Designing a nanobody against ribosomal protein bS16

The target is bS16, a protein of the small ribosomal subunit, here from an Elusimicrobiota bacterium. The site spans several strands, nearby loops and a helical stretch, and mixes hydrophobic, polar and charged side chains.

The target sequence is: MAVIIRLQRVGKKNRPMFRIVAIEKSAAAKGKPIEILGIYDPIKKIGQLNFEKYESWIKNGAMVSDTMKSLYKRLLKNKNVEKEIISAISPSSLSNTNPSHTNNKEEVK

The starting nanobody is: QVQLQESGGGLEQAGDSLRLSCAASGLTSSTYGSGWFRQAPGKEREFVAYINLEIGVAYYTNSVKGRFTISRDNAKNTVYLQMNSLKPEDTAVYYCARSKSMFIAVKAEDYDYWGQGTQVTVSS

In silico complex, binder last:
């Protein structure tokens, strides 16, 4: 059984999203993955990867697509971006006592 | 009808540990993310931890890194927050939440379902 780590397109027609998957090399493009290792948003340029599992698959002989090799390097460099996203929820930026009391989203009128 | 039920809150002393649980029921559509938030008296609700339910990767606010661990048991539809080395500033009502988004969710507005909260009190 030959395993490859590659991107698998998910999401809507006008909103592409990718899963990072370990999948049998012969599987169809949308075939069932052996394991889901991550997710990537190509529009926002952010993603998550389970690095421990990714590296475990590599140690066990999995191949990696060229696209995933490039993404992996970006995800390593962008670990600080995740830190910046978390820091943006700092208490210093809050003072919202009553943001909204809109209860209904649907307009019948 | 989605229901989230927190449990495990209580009174602890500084340095002790506590484990919160969040059991989910009524989930018929995909929820990809789970998070914990907390709200101390007179303060805004703040992000504590997030886990992606598919891939198991977690993120934490800086003040809890190394002390708190979020985990999941997908078979029980339950998410946990293990809180070690508790400090008095961890005193708050803790809320669990679930998100339909596949993206990292660190703001309260990114979450679709919320629990009722469980009190954690840490004395010095």
């Amino acid at each position: 059984m030959a395993v490859i780590i590659r991107l698998q397109r998910v999401g809507k027609k006008n909103r592409p999203m990718f899963r990072i998957v370990a999948i049998e090399k012969s599987a169809a493009a949308k075939g069932k993955p052996i394991e889901i290792l991550g997710i990537y948003d190509p529009i926002k340029k952010i993603g998550q990867l389970n690095f421990e599992k990714y590296e475990s698959w590599i140690k066990n002989g999995a191949m990696v697509s060229d696209t995933m090799k490039s993404l992996y390097k970006r995800l390593l460099k962008n670990k600080n971006v995740e830190k910046e996203i978390i820091s943006a929820i700092s208490p210093s930026s809050l003072s919202n006592t009553n943001p909204s009391h809109t209860n209904n989203k649907e307009e019948v009128k | 009808q989605v229901q989230l039920q927190e449990s495990g809150g209580g009174l602890e002393q500084a340095g002790d540990s506590l484990r919160l649980s969040c059991a989910a029921s009524g989930l018929t559509s995909s929820t990809y993310g789970s998070g914990w938030f907390r709200q101390a008296p007179g303060k805004e609700r703040e992000f504590v931890a997030y886990i992606n339910l598919e891939i198991g990767v977690a993120y934490y606010t800086n003040s809890v890194k190394g002390r708190f661990t979020i985990s999941r048991d997908n078979a029980k539809n339950t998410v946990y927050l293990q809180m070690n080395s508790l400090k008095p500033e961890d005193t708050a009502v803790y809320y669990c939440a679930r998100s339909k988004s596949m993206f990292i969710a660190v703001k309260a507005e990114d979450y679709d379902y919320w629990g009722q909260g469980t009190q954690v009190t840490v004395s010095s």

None of these binders was made or tested, so every structure and binding effect is a prediction. Numbering runs sequentially along each chain, not by an antibody scheme. Each mutant is built from and compared with the working design, the best nanobody so far.

What does I55L, in the nanobody's CDR2 loop, do? Predicted binding is reduced. Ile55 rests against target Ile36, Leu37, Gly38 and Gln48, and its backbone hydrogen-bonds to target Asn50. The mutant cannot be placed reliably. Leucine is the same size but branches farther out, so shape probably matters here.

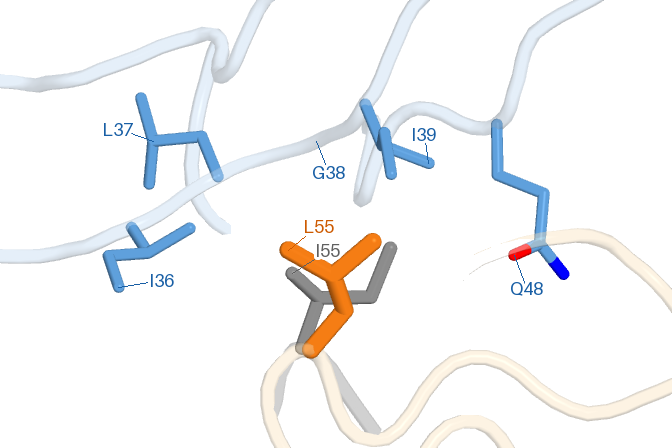
I55L overlaid on the earlier pose near target Ile36, Leu37 and Gln48, with the old side chain gray, the new one orange and target residues blue. Dashes in these pictures mark polar contacts in a single prediction; some don't hold up in repeat predictions, and the text doesn't count them.

How does M102F fare in CDR3? The mutant is expected to be a weaker binder. Met102 lies against target Ile39, while the mutant's position is uncertain. A rigid ring may not fit where flexible methionine does.

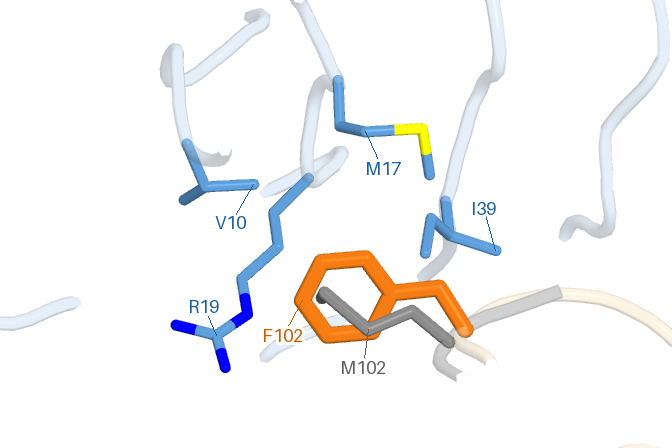
M102F overlaid on the earlier pose, with target Val10, Met17 and Ile39.

What if M102F comes with N52L in CDR2 and F103I in CDR3? Predicted affinity decreases, and no dependable model of the complex emerges. Leucine cannot make Asn52's hydrogen bond to target Gln48, and isoleucine replaces a ring touching target Met17 and Asp41. M102F was unfavorable alone, so the other two cannot be judged.

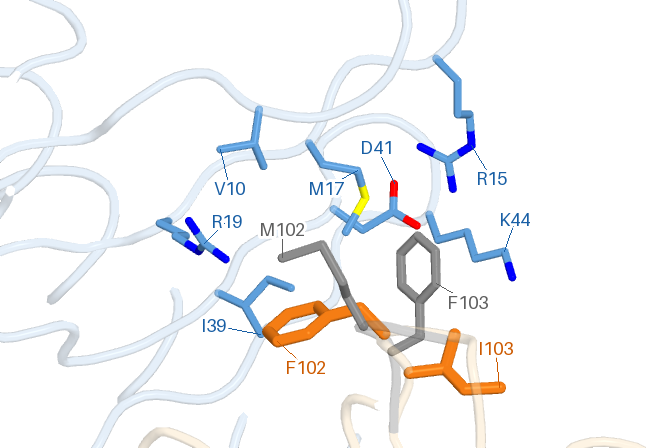
M102F and F103I overlaid on the earlier pose, with target Met17, Ile39 and Asp41.

What follows from E54H in CDR2? Predicted binding is reduced. Glu54 forms a salt bridge with target Arg19, which a mostly neutral histidine cannot supply. That loss may be why the mutant has no clear placement.

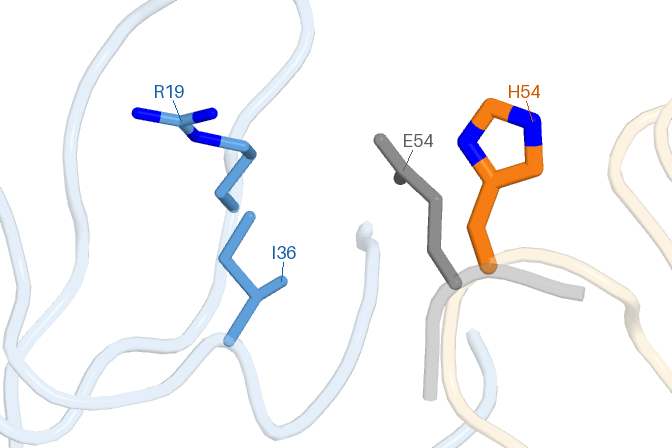
E54H beside target Arg19 and Ile36.

What about Y32I, in CDR1? Predicted affinity falls, and the binding geometry becomes uncertain. Tyr32 only grazes target Arg19, so its contacts do not explain the result.

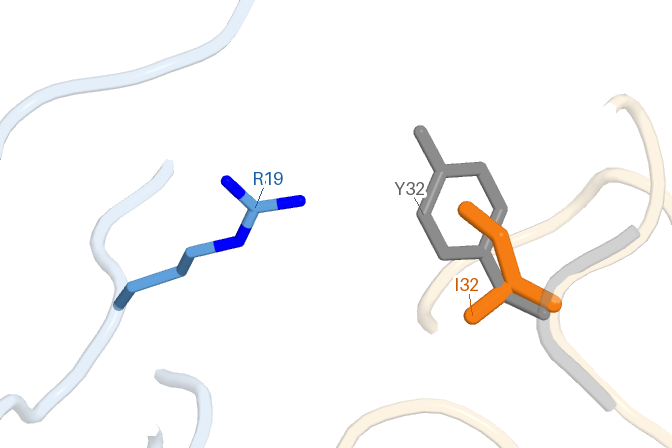
Y32I overlaid on the earlier pose, with target Arg19.

How does N52D compare? This mutant is expected to bind more weakly and has no trustworthy pose. Aspartate keeps asparagine's shape but adds a charge and loses the ability to donate a hydrogen bond, which may suit the spot beside target Gln48 poorly.

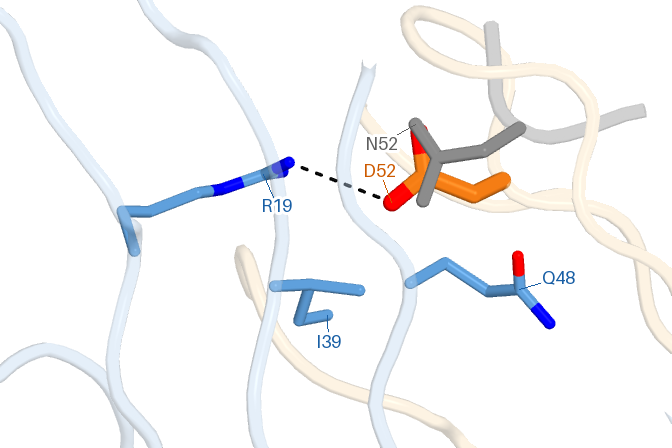
N52D among target Arg19, Ile39 and Gln48.

What does V106L do in CDR3? Predicted binding is essentially unchanged. Val106 touches target Ile89, and leucine reaches Ile86 too as the pose shifts. This hydrophobic helix surface seems to accept extra bulk without rewarding it. Valine stays.

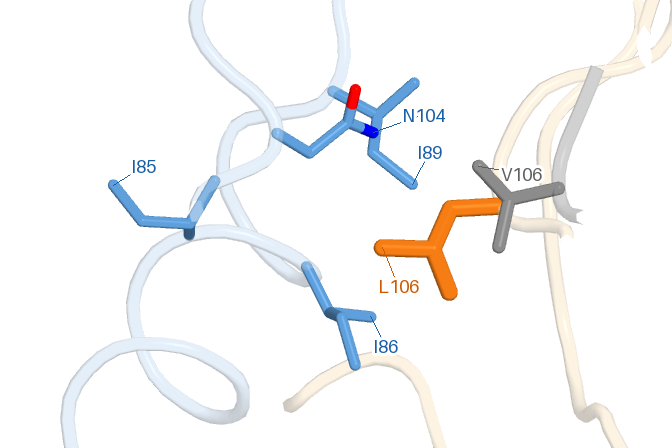
V106L beside target Ile85, Ile86 and Ile89.

What happens when CDR2 takes E54D, V57I and Y59N together? Predicted affinity decreases, leaving the nanobody's placement in doubt. Aspartate shortens the reach toward target Arg19, and isoleucine adds bulk by target Asn50. Asparagine replaces a tyrosine that hydrogen-bonds to target Gln48 and Glu82 and touches Ile86. Any of the three could be responsible.

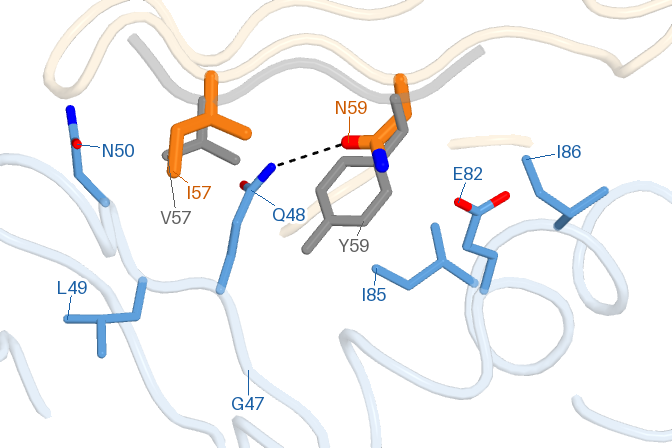
Y59N and V57I, with target Gln48, Asn50, Glu82 and Ile86.

And E54R? A weaker binder is expected, with no reliable pose. A positive side chain replaces the salt-bridge partner of the target's positive Arg19. Like the histidine result, this suggests that the position needs its negative charge.

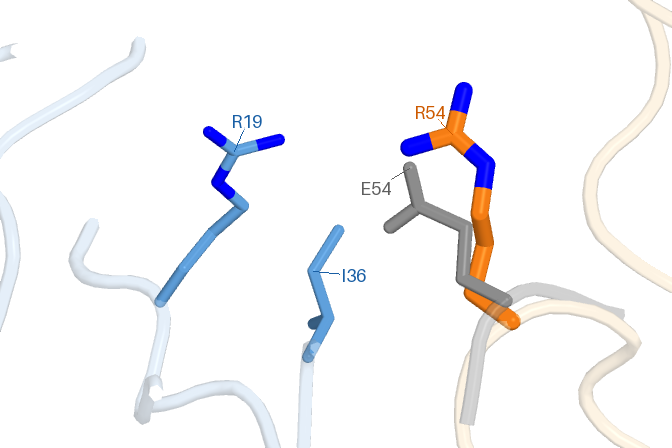
E54R beside target Arg19 and Ile36.

How do F103T, V106I and K107D act together in CDR3? Predicted affinity stays about level. Thr103 keeps the contact with target Met17 and hydrogen-bonds to Asp41, Ile106 still meets target Ile89, and Asp107 brushes it. In the shifted pose, nanobody Val57 gains a backbone hydrogen bond to target Gln48, but Asn52 loses its bond to that residue and Tyr59 its bond to target Glu82. Gains and losses may cancel, and none of these substitutions is kept.

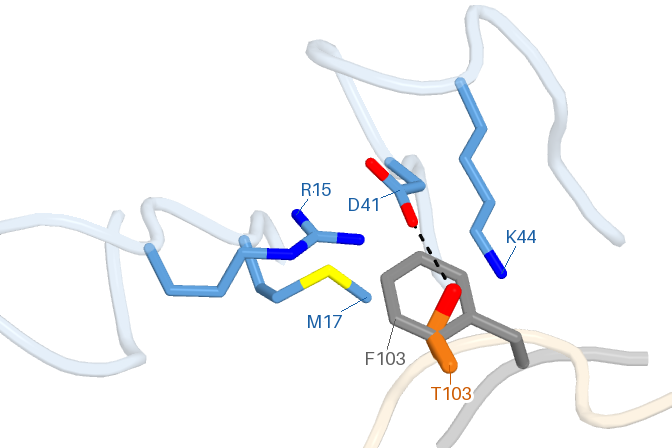
F103T near target Arg15, Met17 and Asp41.

What does F103L do by itself? Predicted binding is improved. Leucine keeps target Met17 and trades Asp41 for Ile46, although the pose shifts and nanobody Tyr59 loses its hydrogen bond to target Glu82 and its contact with Ile86. Removing a bulky ring from beside a charged aspartate may outweigh those losses. This becomes the working design.

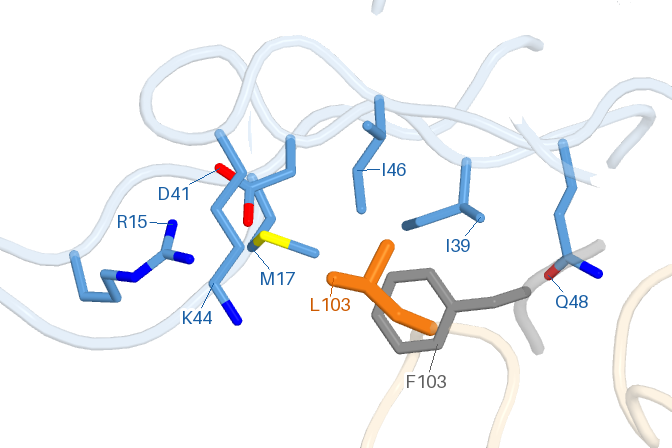
F103L among target Met17, Asp41 and Ile46.

What if that position changes again, with L103N? Predicted affinity increases. Asparagine gives up target Met17, keeps Ile46 and hydrogen-bonds to Asp41, so a polar amide appears to suit this partly charged spot. As the pose adjusts, nanobody Tyr59 recovers both lost interactions and framework Asn62 hydrogen-bonds to target Ser87. Asn103 is carried forward.

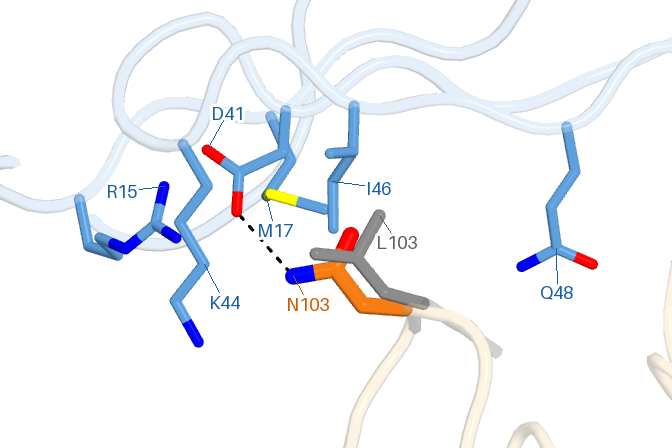
L103N with target Met17, Asp41 and Ile46, the old binder overlaid on the new pose.

What is the effect of Y59R? Predicted binding is sharply reduced. Arginine turns the hydrogen bond with target Glu82 into a salt bridge and still touches Ile86, but leaves Gln48. The nanobody shifts, gaining contacts around target Ile39 to Asp41 while its Ile55, Asn62 and Asn103 lose their hydrogen bonds to target Asn50, Ser87 and Asp41. Those losses probably cost more than the salt bridge returns.

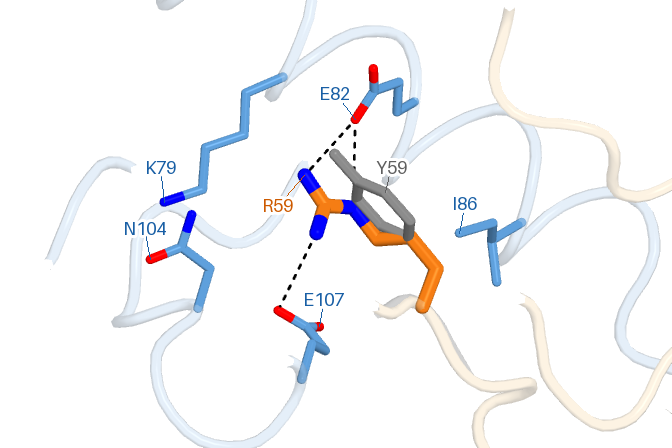
Y59R with target Glu82 and Ile86, the old binder overlaid on the new pose.

And Y59R together with N52Q and the CDR3 substitution I104L? This mutant is expected to be a stronger binder. Arg59 again pairs with target Glu82 and touches Ile86. Gln52 rests against target Gln48 without the former hydrogen bond, and Leu104 meets target Glu82, where isoleucine only skimmed Gln48 and Ile86. The pose shifts, but the three hydrogen bonds lost with Y59R alone survive. One or both companions may let arginine fit without disturbing them. All three substitutions enter the working design.

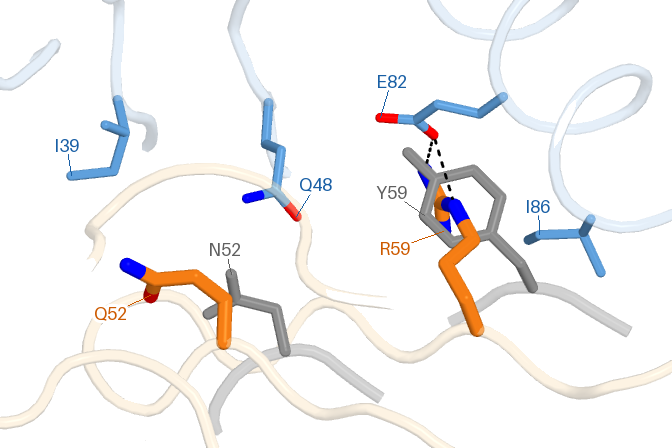
Y59R and N52Q, with target Gln48, Glu82 and Ile86.

What comes of Y50G and V57L in CDR2, with A108L in CDR3? Predicted affinity drops steeply, and the complex cannot be modelled with confidence. Glycine removes a tyrosine that leans on and hydrogen-bonds to target Gln48. The leucines add bulk where Val57 meets target Asn50 and Ala108 just reaches target Val108. Losing the tyrosine is a plausible cause, but it is not isolated.

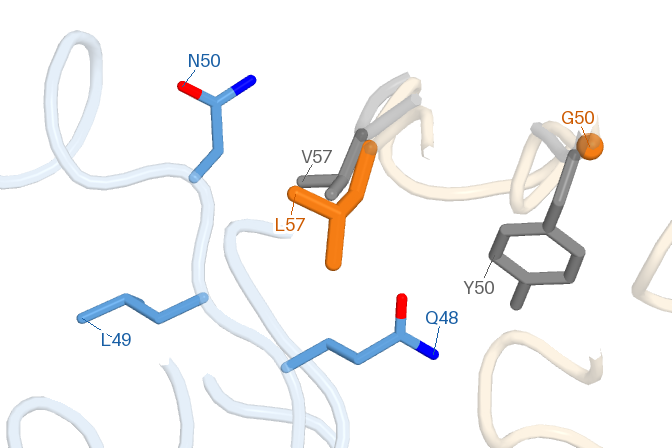
V57L and Y50G overlaid on the earlier pose, with target Gln48, Leu49 and Asn50.

How does N103G fare? Predicted binding is reduced. Glycine loses the hydrogen bond to target Asp41 and makes only glancing contact with Ile46 and Gln48. In the shifted pose, nanobody Ile55 also loses its backbone bond to target Asn50. The position seems to need a side chain, though not a large one.

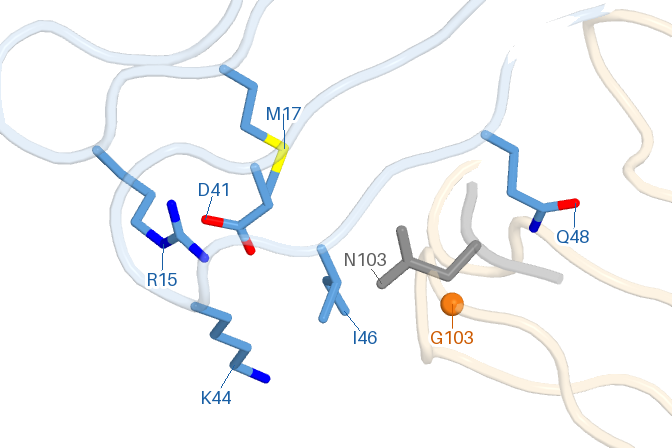
N103G among target Asp41, Ile46 and Gln48.

What do Y50F, V57A and L104A do together? The mutant is expected to be a much weaker binder, and its pose is unresolved. Phenylalanine lacks the hydroxyl for bonding to target Gln48, while the alanines offer less surface to target Asn50 and Glu82. The cost cannot be divided among them.

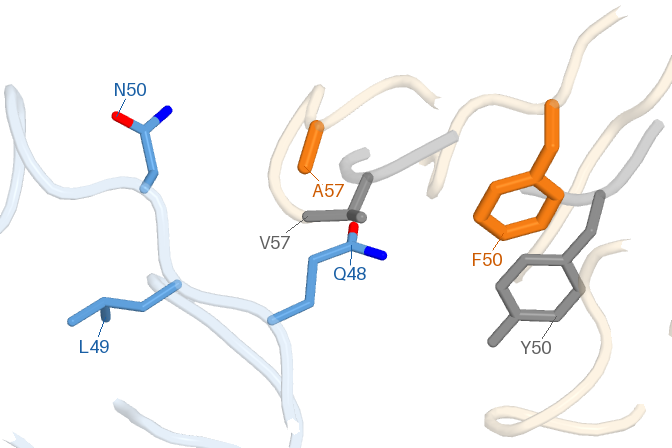
V57A and Y50F near target Gln48, Leu49 and Asn50.

The best design overall carries N52Q, Y59R, F103N and I104L. Its interface is modelled with confidence, and its predicted binding is greatly improved over the start.

Its sequence is: QVQLQESGGGLEQAGDSLRLSCAASGLTSSTYGSGWFRQAPGKEREFVAYIQLEIGVARYTNSVKGRFTISRDNAKNTVYLQMNSLKPEDTAVYYCARSKSMNLAVKAEDYDYWGQGTQVTVSS

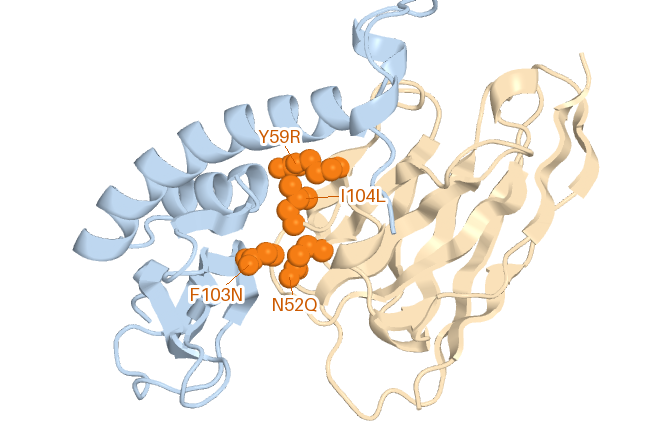
The final complex, with the target pale blue, the binder pale orange and side chains that differ from the start as orange spheres.

What, then, does this target want? Along its strands, the predictions favor glutamate at nanobody position 54 facing target Arg19, isoleucine at 55 against target Ile36 to Gly38, and flexible methionine at 102 against target Val10, Met17 and Ile39. At 103 they favor a compact amide that bonds to target Asp41. Nanobody Tyr50 and Val57, beside target Gln48 and Asn50, look worth keeping, though they were changed only in groups.

On the helical side, the predictions favor Arg59 opposite target Glu82, but only in company with Gln52 and Leu104. Valine or leucine at 106 suits target Ile89, while framework Phe47 and Asn62 meet target Ile89 and Ser87. The predictions argue against removing the charge at 54, and against isoleucine at 32, aspartate at 52, leucine at 55, phenylalanine at 102 and glycine at 103. Above all, they disfavor a new contact that comes at the price of several hydrogen bonds elsewhere.